Reading an antibody interface on a stress-response A/B barrel

A leucine on one helix of the target, a stress-response A/B barrel domain-containing protein, sits between the two chains of the starting antibody Fv, ringed by hydrophobic side chains.

Target sequence: MVEHVVLFKWKDDASAEAIEEVGRSIIALKDKVPGIIDLAYGEDFTKTRSQGFTHTLVVRMANKETVAFYDSHPEHVKVVTQIRLILDKILAMDIETPRHLPN

Starting design: VH: EVQLVQSGAEVKKPGESLKISCKGSGYTYDFFLIGWVRQMPGKGLEWMGIIIPEKNMIRYSPSFQGQVTISADKSITTAYLQWSSLKASDTAMYYCARGPDESSLLSFGLWGQGTLVTVSS VL: DIVMTQTPLSSPVTLGQPASISCRSSQSLDAIDGQDGLSWLQQRPGQPPRLLIYEVSKRHSGVPDRFSGSGAGTDFTLKISRVEAEDVGVYYCMQTFQVPFTFGGGTKVEIK

In silico complex, binder last:
């Protein structure tokens, strides 16, 4: 089980409409890229320890091979394109953990 | 084949309006970007802005924000660059460009032939 | 804004000899999702720009293998292994990592 975690900060001059449109495109990946087990995207609500990042994406996938497939998938490339139009900062990590096995 | 065809050369006077076009052909209507690039006589390339027609997402370079309008008509695969009041300093070659395929949309592999705009009294 | 600094401004070269063009960004262009934001363009005299290299090192379709790109982070290089007469023109690096997208100032390659 793999968790793909991404933190975003959007540029100050990006409109609220553009930020929301990118968010919709990110969320729609769940239905467009095979192999996504679960996907969550949203704005940080505690805000005090985010180091300037404002939004988080978590994508759960079965294994490392699925992550590579996701990265190169045309629908993912389209979303990355939109992200870069408004992106200020990004931080990403991929983790693999056995504790995600269901009981 | 995939190509971008721009509207013809323009000779204008200061204060006049202008709308130039960039029409795509030979590619499928999926997702794409159209970028606009200025090249002043004898100078380098300057990115003006970009549009994603499907999402109606438009971003301008700060130098061009408020100076031009970028738009598109998805139904005829055409992007536009528009001035409400031309200045002599707008004299330049203007290119449109887009990515050549779905997996490489941020590489501008396809360029129009250019539209020469001359603004003089 | 990401500033692209390109050197040299002019590269006169003997036909058949190598040429090397450098581009330095004011901040890292490393991609996080498998796309680098660095391209190289060629503009022959009187022609529109033409894509040579994308994602730092990938040759665009139809580009001869004498063109190669390399680099990481803030430092990038375009090499022409053996300059031919048709390679005369101005070469630009371009970053598409962050809006506003920006070009280097250009390098003129000419035969001496």
């Amino acid at each position: 089980m793999v968790e793909h975690v991404v933190l975003f900060k959007w540029k100050d001059d990006a409109s609220a409409e553009a930020i929301e449109e990118v968010g919709r495109s990110i969320i729609a990946l769940k239905d467009k890229v095979p192999g996504i087990i679960d996907l969550a995207y949203g704005e940080d609500f505690t805000k005090t320890r985010s180091q300037g990042f404002t939004h988080t994406l978590v994508v759960r996938m079965a294994n490392k091979e699925t992550v590579a497939f996701y990265d190169s998938h045309p629908e993912h490339v389209k979303v990355v394109t939109q992200i870069r139009l408004i992106l200020d900062k990004i931080l990403a990590m991929d983790i693999e953990t056995p504790r995600h096995l269901p009981n | 084949e995939v190509q971008l065809v721009q509207s013809g050369a323009e000779v204008k006077k200061p204060g006049e309006s202008l709308k130039i076009s960039c029409k795509g052909s030979g590619y499928t209507y999926d997702f794409f970007l159209i970028g606009w690039v200025r090249q002043m006589p004898g100078k380098g390339l300057e990115w003006m802005g970009i549009i994603i027609p499907e999402k109606n997402m438009i971003r301008y370079s700060p130098s061009f924000q408020g100076q031009v309008t970028i738009s598109a008509d998805k139904s005829i695969t055409t992007a536009y660059l528009q001035w409400s009041s031309l200045k002599a300093s707008d004299t330049a070659m203007y290119y449109c460009a887009r990515g050549p395929d779905e997996s490489s949309l941020l590489s501008f592999g396809l360029w129009g032939q250019g539209t020469l705009v001359t603004v003089s009294s | 804004d990401i500033v692209m600094t390109q050197t040299p401004l002019s590269s006169p070269v003997t036909l058949g000899q190598p040429a090397s063009i450098s581009c330095r960004s004011s901040q890292s262009l490393d991609a996080i999702d498998g796309q680098d934001g660095l391209s190289w363009l060629q503009q022959r005299p009187g022609q529109p720009p033409r894509l040579l290299i994308y994602e730092v090192s990938k040759r665009h379709s139809g580009v001869p293998d004498r063109f190669s790109g390399s680099g990481a982070g803030t430092d990038f290089t375009l090499k022409i292994s053996r300059v031919e007469a048709e390679d005369v023109g101005v070469y630009y690096c371009m970053q598409t990592f962050q809006v506003p997208f920006t070009f280097g100032g250009g390098t003129k390659v000419e035969i001496k």

Binder residues carry a VH or VL prefix and are numbered sequentially along each chain, while unprefixed residues are the target's. The leucine is L85, and around it lie VH I50, VH I52, VH M57, VH R59, VL V99 and VL F101. All structures and binding effects here come from computation rather than measurement. Each mutant is compared with the parent sequence, meaning the best design so far, and its swaps are dropped unless it improves on that parent.

Q: Is VH K55R with VH R59L harmful or helpful?

A: Harmful, by prediction. In CDR-H2, the lysine's salt bridge to E21 disappears, and the arginine replacing it comes near the like-charged K32. VH L59 still rests on L85 but cannot bond to its backbone or pair with D13. Lost charge pairing at either position could explain the decline.

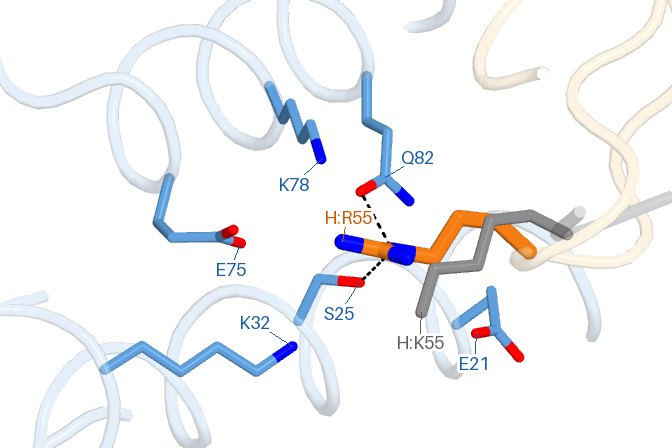
VH K55R near E21, S25, K32 and Q82, with the old side chain gray, the new one orange and target residues blue. Dashes in these pictures mark polar contacts in a single prediction; the text counts only contacts that most of the models share.

Q: Is binding enhanced by VH F31D with VL A31D?

A: No, predicted binding is diminished. In CDR-H1, an aromatic ring against K78 becomes a salt-bridging aspartate, and in CDR-L1 the previously idle position pairs with R84. However, VH L105 leaves K78 and VL F101 leaves L85. The new salt bridges may not repay the lost hydrophobic contact.

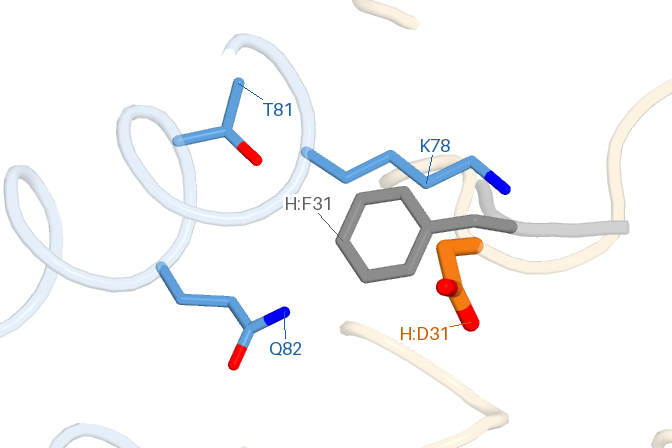
VH F31D beside K78, T81 and Q82.

Q: For VH R59L with VL T96W, in which direction does binding move, if any?

A: Downward: modelled binding deteriorates. The CDR-L3 tryptophan lies against R84, which the threonine only grazes, but VH L59 again gives up D13 and the L85 backbone. Since the earlier mutant with this swap also declines, suspicion falls on removing the arginine.

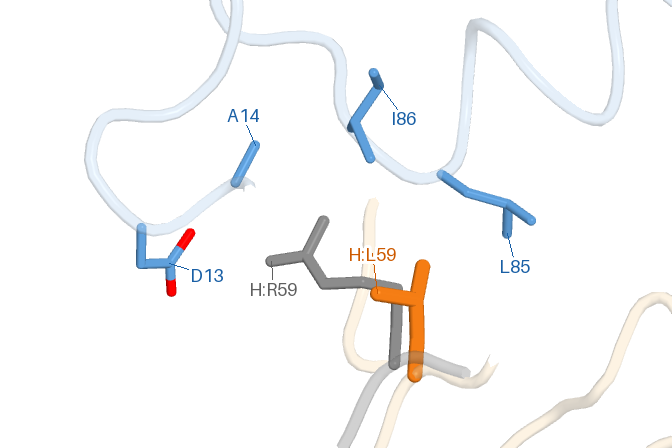
VH R59L beside D13, A14 and L85.

Q: Is VL H60F with VL Q98K an upgrade over the parent sequence?

A: No, it is a predicted sideways move. VL position 60, in CDR-L2, has no lasting contact with either side chain in place. In CDR-L3, lysine keeps the glutamine's hydrogen bond to the D88 backbone but not the one to L87, which therefore seems dispensable.

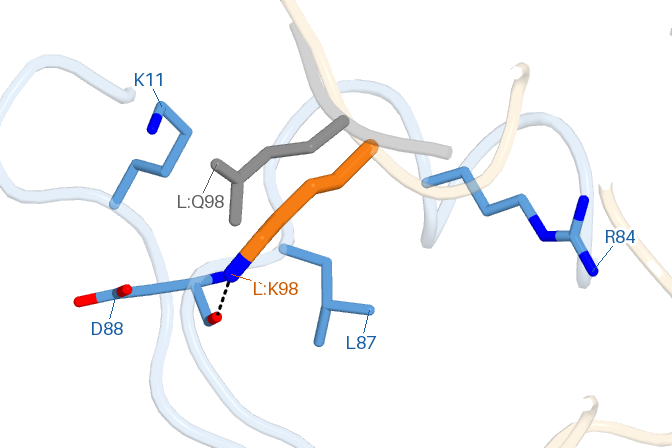
VL Q98K near K11, L87 and D88.

Q: Is VH S103Y with VL D33E harmful or helpful?

A: Helpful, the prediction says, and both swaps enter the parent sequence. In CDR-H3, a serine that skims V77 becomes a tyrosine resting on P74. In CDR-L1, the aspartate lies against V80, whereas the glutamate hydrogen-bonds to H4, Y70 and H76 and, through its backbone, to R84. The VL G34 backbone also gains a bond to D71. Glutamate's extra reach and the ring-on-proline fit are both plausible contributors.

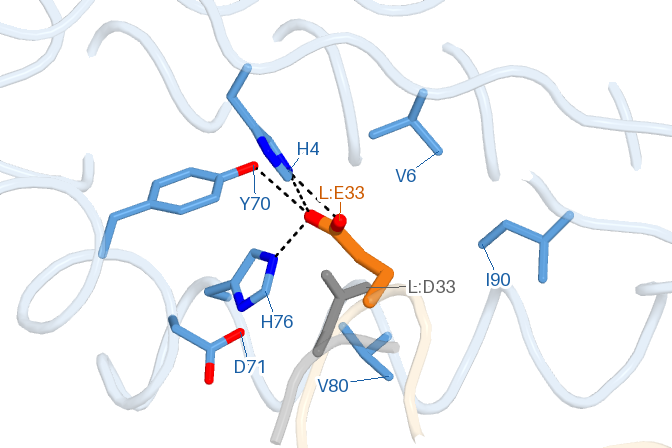
VL D33E among H4, Y70, H76 and V80.

Q: Is binding enhanced by VL E33H with VL F101M?

A: No, it is diminished in the model. Histidine keeps a bond to H4 and finds D71 and D94, but drops Y70, H76 and R84. In CDR-L3, methionine hardly reaches L85, where phenylalanine sits snugly. Either the altered polar network or the looser enclosure of L85 could be responsible.

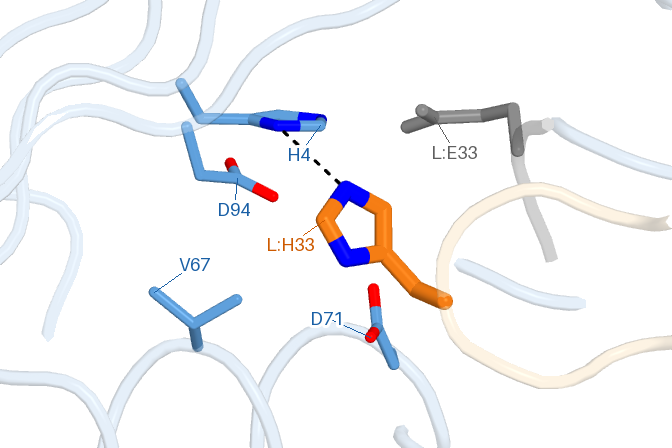
VL E33H near H4, D71 and D94, with the old binder laid onto the new pose.

Q: For VH I50L with VL E33T, what is the direction of any change in binding?

A: Downward, as computed. VH L50 preserves the CDR-H2 contact with L85. The short threonine, however, loses the glutamate's hydrogen bonds and merely brushes R84 and I90, making it the likelier cause.

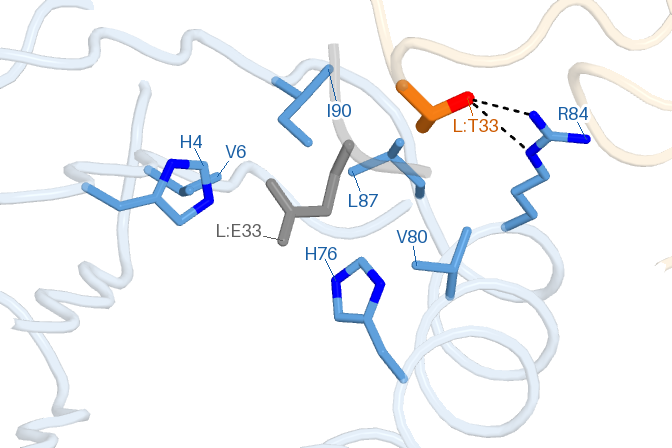
VL E33T near H4, H76, R84 and I90.

Q: Is VH Y103S with VL Q35L an upgrade for binding?

A: No, it is a predicted downgrade. Returning to serine removes the ring from P74. In CDR-L1, leucine trades the glutamine's hydrogen bond to D71 for contact with V77 and V80, while neighbouring backbone bonds to R84 and D71 vanish. This loop may need polar anchoring, though the two effects cannot be separated.

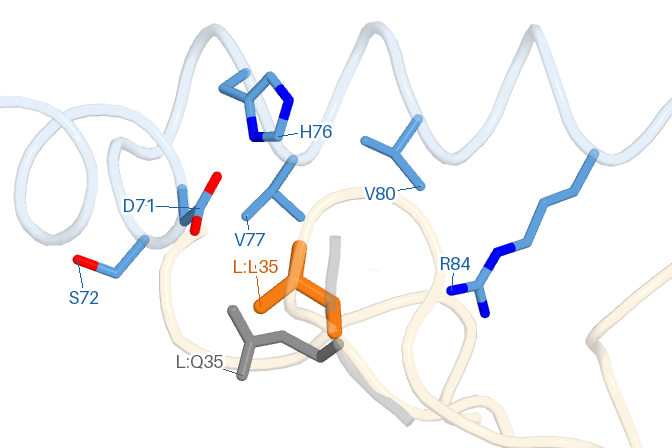
VL Q35L near D71, V77, V80 and R84.

Q: Is VH E102L with VH Y103M harmful or helpful?

A: Harmful, according to the model. Both original CDR-H3 residues lean on P74. The leucine turns to K78 instead, and the methionine only skims S72. VH L105 also leaves V77, suggesting that the loop sits less well on this helix.

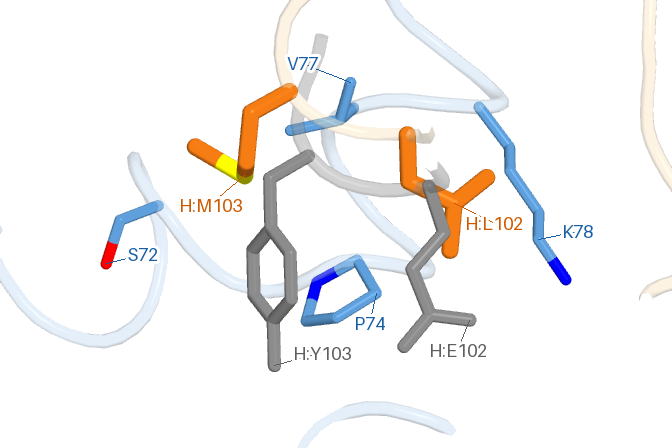
VH E102L and VH Y103M near S72, P74 and K78.

Q: Is binding enhanced by VH K55S with VL V99S?

A: No, predicted binding is essentially unaltered. VH S55 loses the E21 salt bridge and the S25 bond but hydrogen-bonds to Q82. In CDR-L3, VL S99 keeps the valine's contact with L85 and its backbone bond to R84. The E21 salt bridge thus looks optional, and its loss alone is a poor explanation for the earlier VH K55R mutant.

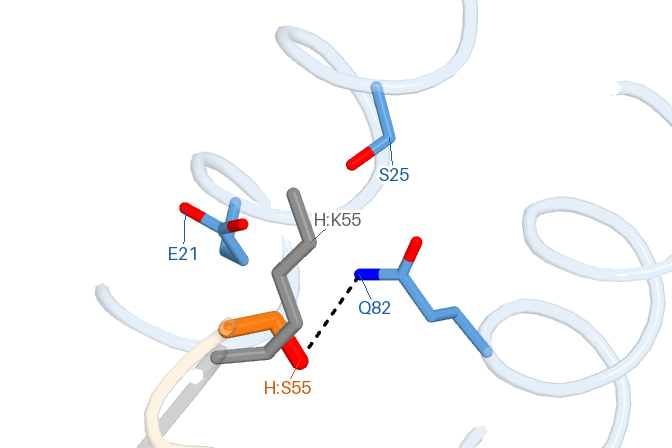
VH K55S beside E21, S25 and Q82.

Q: For VL F97Y with VL Q98I, which way does binding shift, if at all?

A: Upward: predicted binding improves, and both swaps are carried forward. The tyrosine, like the phenylalanine, only grazes the target, while isoleucine gives up the D88 backbone bond for light contacts around K11 and L87. The VL V99 backbone switches its hydrogen bond from R84 to K11. CDR-L3 may settle differently, but the contacts do not clearly explain the gain.

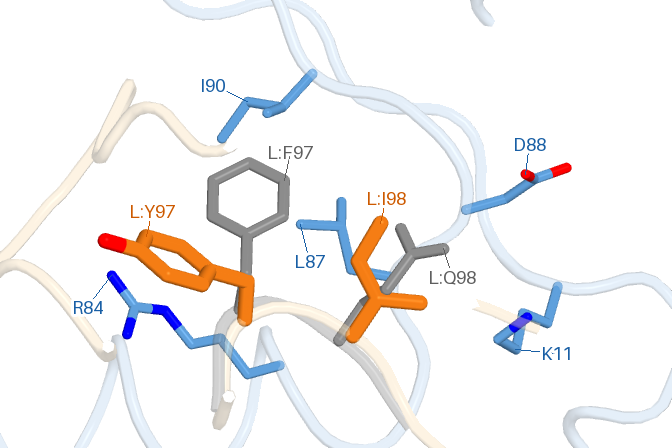
VL F97Y and VL Q98I near K11, R84, L87 and D88.

Q: Is VH T28G with VH I52H an upgrade over the parent sequence?

A: No, it is a computed downgrade. VH position 28, in CDR-H1, stays clear of the target. In CDR-H2, histidine still meets L85, but VH I50 loses that residue and VH M57 loses Q82. A polar ring may disturb this hydrophobic cluster, or glycine may loosen its own loop.

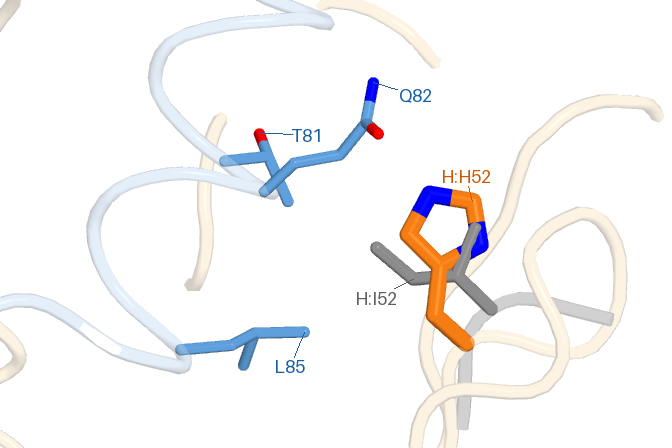
VH I52H beside T81, Q82 and L85.

Q: Is VH R59Y with VL I32L harmful or helpful?

A: Harmful, as predicted by the model. Tyrosine loses the arginine's D13 salt bridge and L85 backbone bond. In CDR-L1, isoleucine lies along I90, L91 and A92, whereas the differently branched leucine scarcely reaches I90, and VL E33 loses its bonds to H4 and H76. Both swaps could carry a cost.

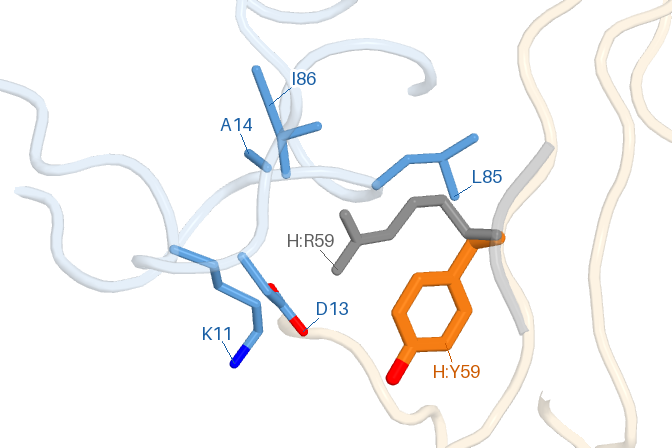
VH R59Y near K11, D13 and L85.

Q: Is binding enhanced by VH Y103W with VL G37A?

A: No, it is expected to be diminished. Tryptophan sits on P74 as tyrosine does, and the CDR-L1 alanine, like glycine, just skims R84. The cost may be indirect, since VL I32 moves off L91 and A92 and VL E33 loses its backbone bond to R84.

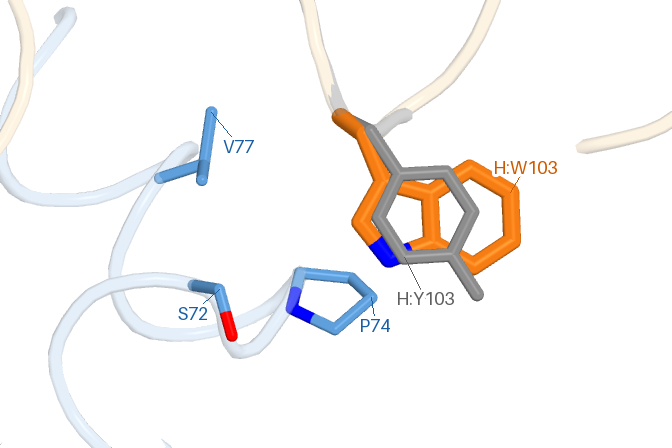
VH Y103W beside S72, P74 and V77.

Q: For VL E33Y with VL I98E, in which direction does binding move, if any?

A: Downward: computed binding deteriorates. Tyrosine fits against H4, V6, H76, V80 and I90 but makes none of the glutamate's hydrogen bonds, and VL I32 leaves the strand around I90. VL E98 turns a light touch on K11 into a salt bridge. The added bulk and charge pairing apparently fail to offset the losses.

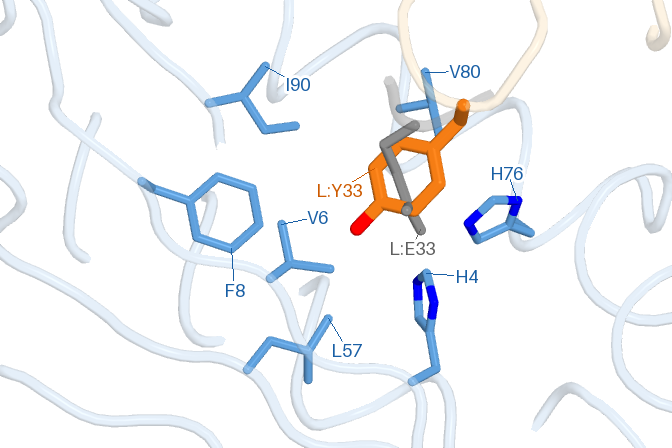
VL E33Y among H4, V6, H76, V80 and I90.

Q: Is VL E33D with VL I98K an upgrade for binding?

A: No, the model makes it a downgrade. Aspartate pairs with R84 instead of reaching H4 and H76, and CDR-L1 loses its bonds to D71. Lysine bonds to the D88 backbone, which isoleucine does not. Length may matter as well as charge at VL position 33, although removing VL I98 could also contribute.

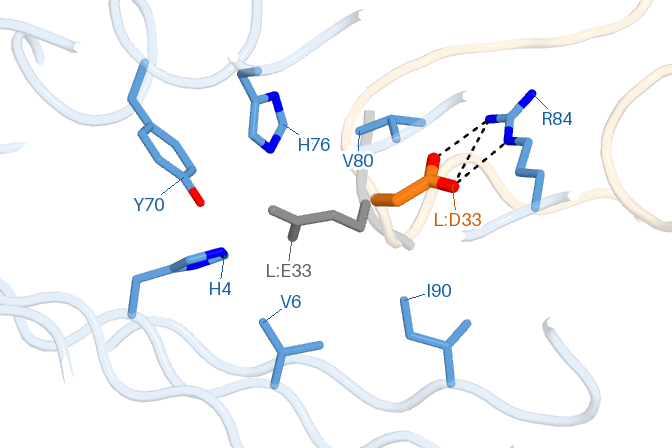
VL E33D near H4, H76, V80 and R84.

Q: Is VH P100V with VL A31P harmful or helpful?

A: Helpful, by prediction, and both swaps join the parent sequence. VH position 100, in CDR-H3, has no lasting contact before or after, and the CDR-L1 proline lacks even the alanine's slight touch on R84. Nearby, VL I32 shifts from L91 and A92 to R84 and L87, while VL E33 gains V6 and loses its H76 bond. Moving prolines in or out changes backbone freedom, so loop shape is a plausible explanation.

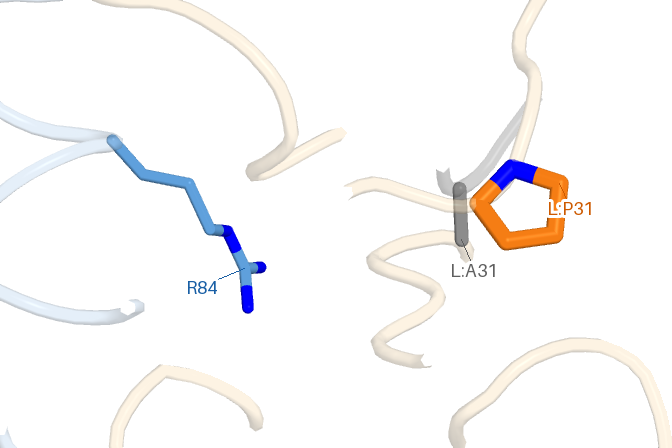
VL A31P near R84.

Q: Is binding enhanced by VL E33H with VL G37E?

A: No, predicted binding is greatly diminished. Histidine leaves H4 and V6 and bonds to the D71 backbone, while VL Q35 loses both that backbone and V80. VL E37 forms a salt bridge with R84, which glycine only grazes. Losing the H4 anchor and crowding a formerly tiny position may both hurt.

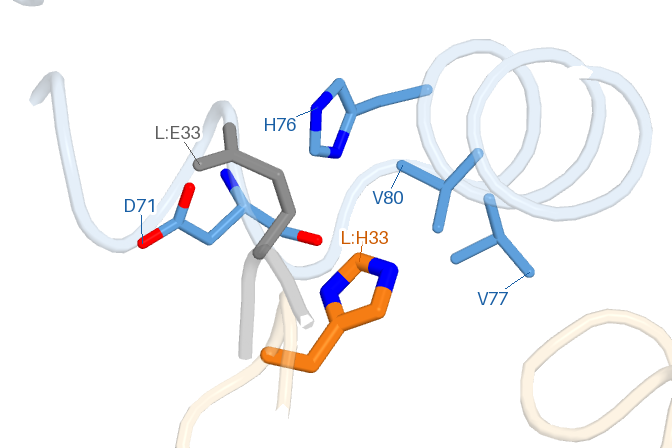
VL E33H near D71, H76 and V80, with the old binder laid onto the new pose.

The best design overall carries VH P100V, VH S103Y, VL A31P, VL D33E, VL F97Y and VL Q98I. It is predicted to be far better than the start, and its interface is modelled with confidence.

Final design: VH: EVQLVQSGAEVKKPGESLKISCKGSGYTYDFFLIGWVRQMPGKGLEWMGIIIPEKNMIRYSPSFQGQVTISADKSITTAYLQWSSLKASDTAMYYCARGVDEYSLLSFGLWGQGTLVTVSS VL: DIVMTQTPLSSPVTLGQPASISCRSSQSLDPIEGQDGLSWLQQRPGQPPRLLIYEVSKRHSGVPDRFSGSGAGTDFTLKISRVEAEDVGVYYCMQTYIVPFTFGGGTKVEIK

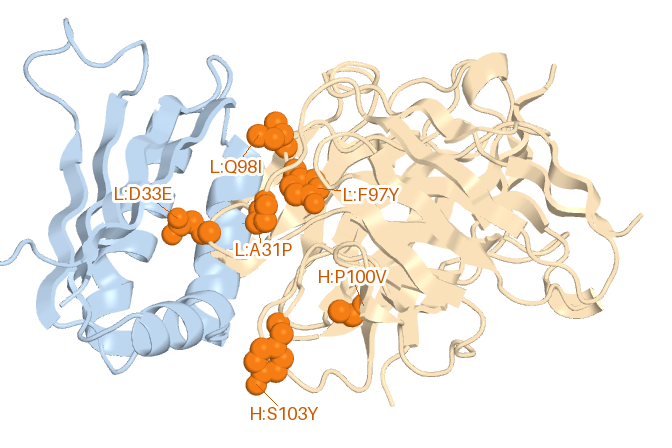
The final complex, with the target pale blue, the binder pale orange and side chains that differ from the start as orange spheres.

What does this target want from a binder? Because the swaps come in pairs, single-position lessons remain inferences. The predictions favor a hydrophobic collar around L85, built from VH I50, VH I52, VH M57 and VL F101, with VH R59 reaching D13 at its rim. Along the helix, they favor VH E102 and VH Y103 against P74, and leucines at VH positions 105 and 106 covering V77 to R84. In CDR-L1, they favor a glutamate at VL position 33, long enough to reach H4, flanked by VL I32 on I90 and polar VL Q35 at D71. The pairs VL Y97 with VL I98 and VH V100 with VL P31 are preferred despite little direct contact, and VH position 55 and VL position 99 tolerate serine.

The predictions argue against removing VH R59, putting a shorter or aromatic residue in place of VL E33, uncovering P74 or enlarging VL G37. They also give little reason to chase new salt bridges to K11, K78 or R84 at the expense of existing packing and hydrogen bonds.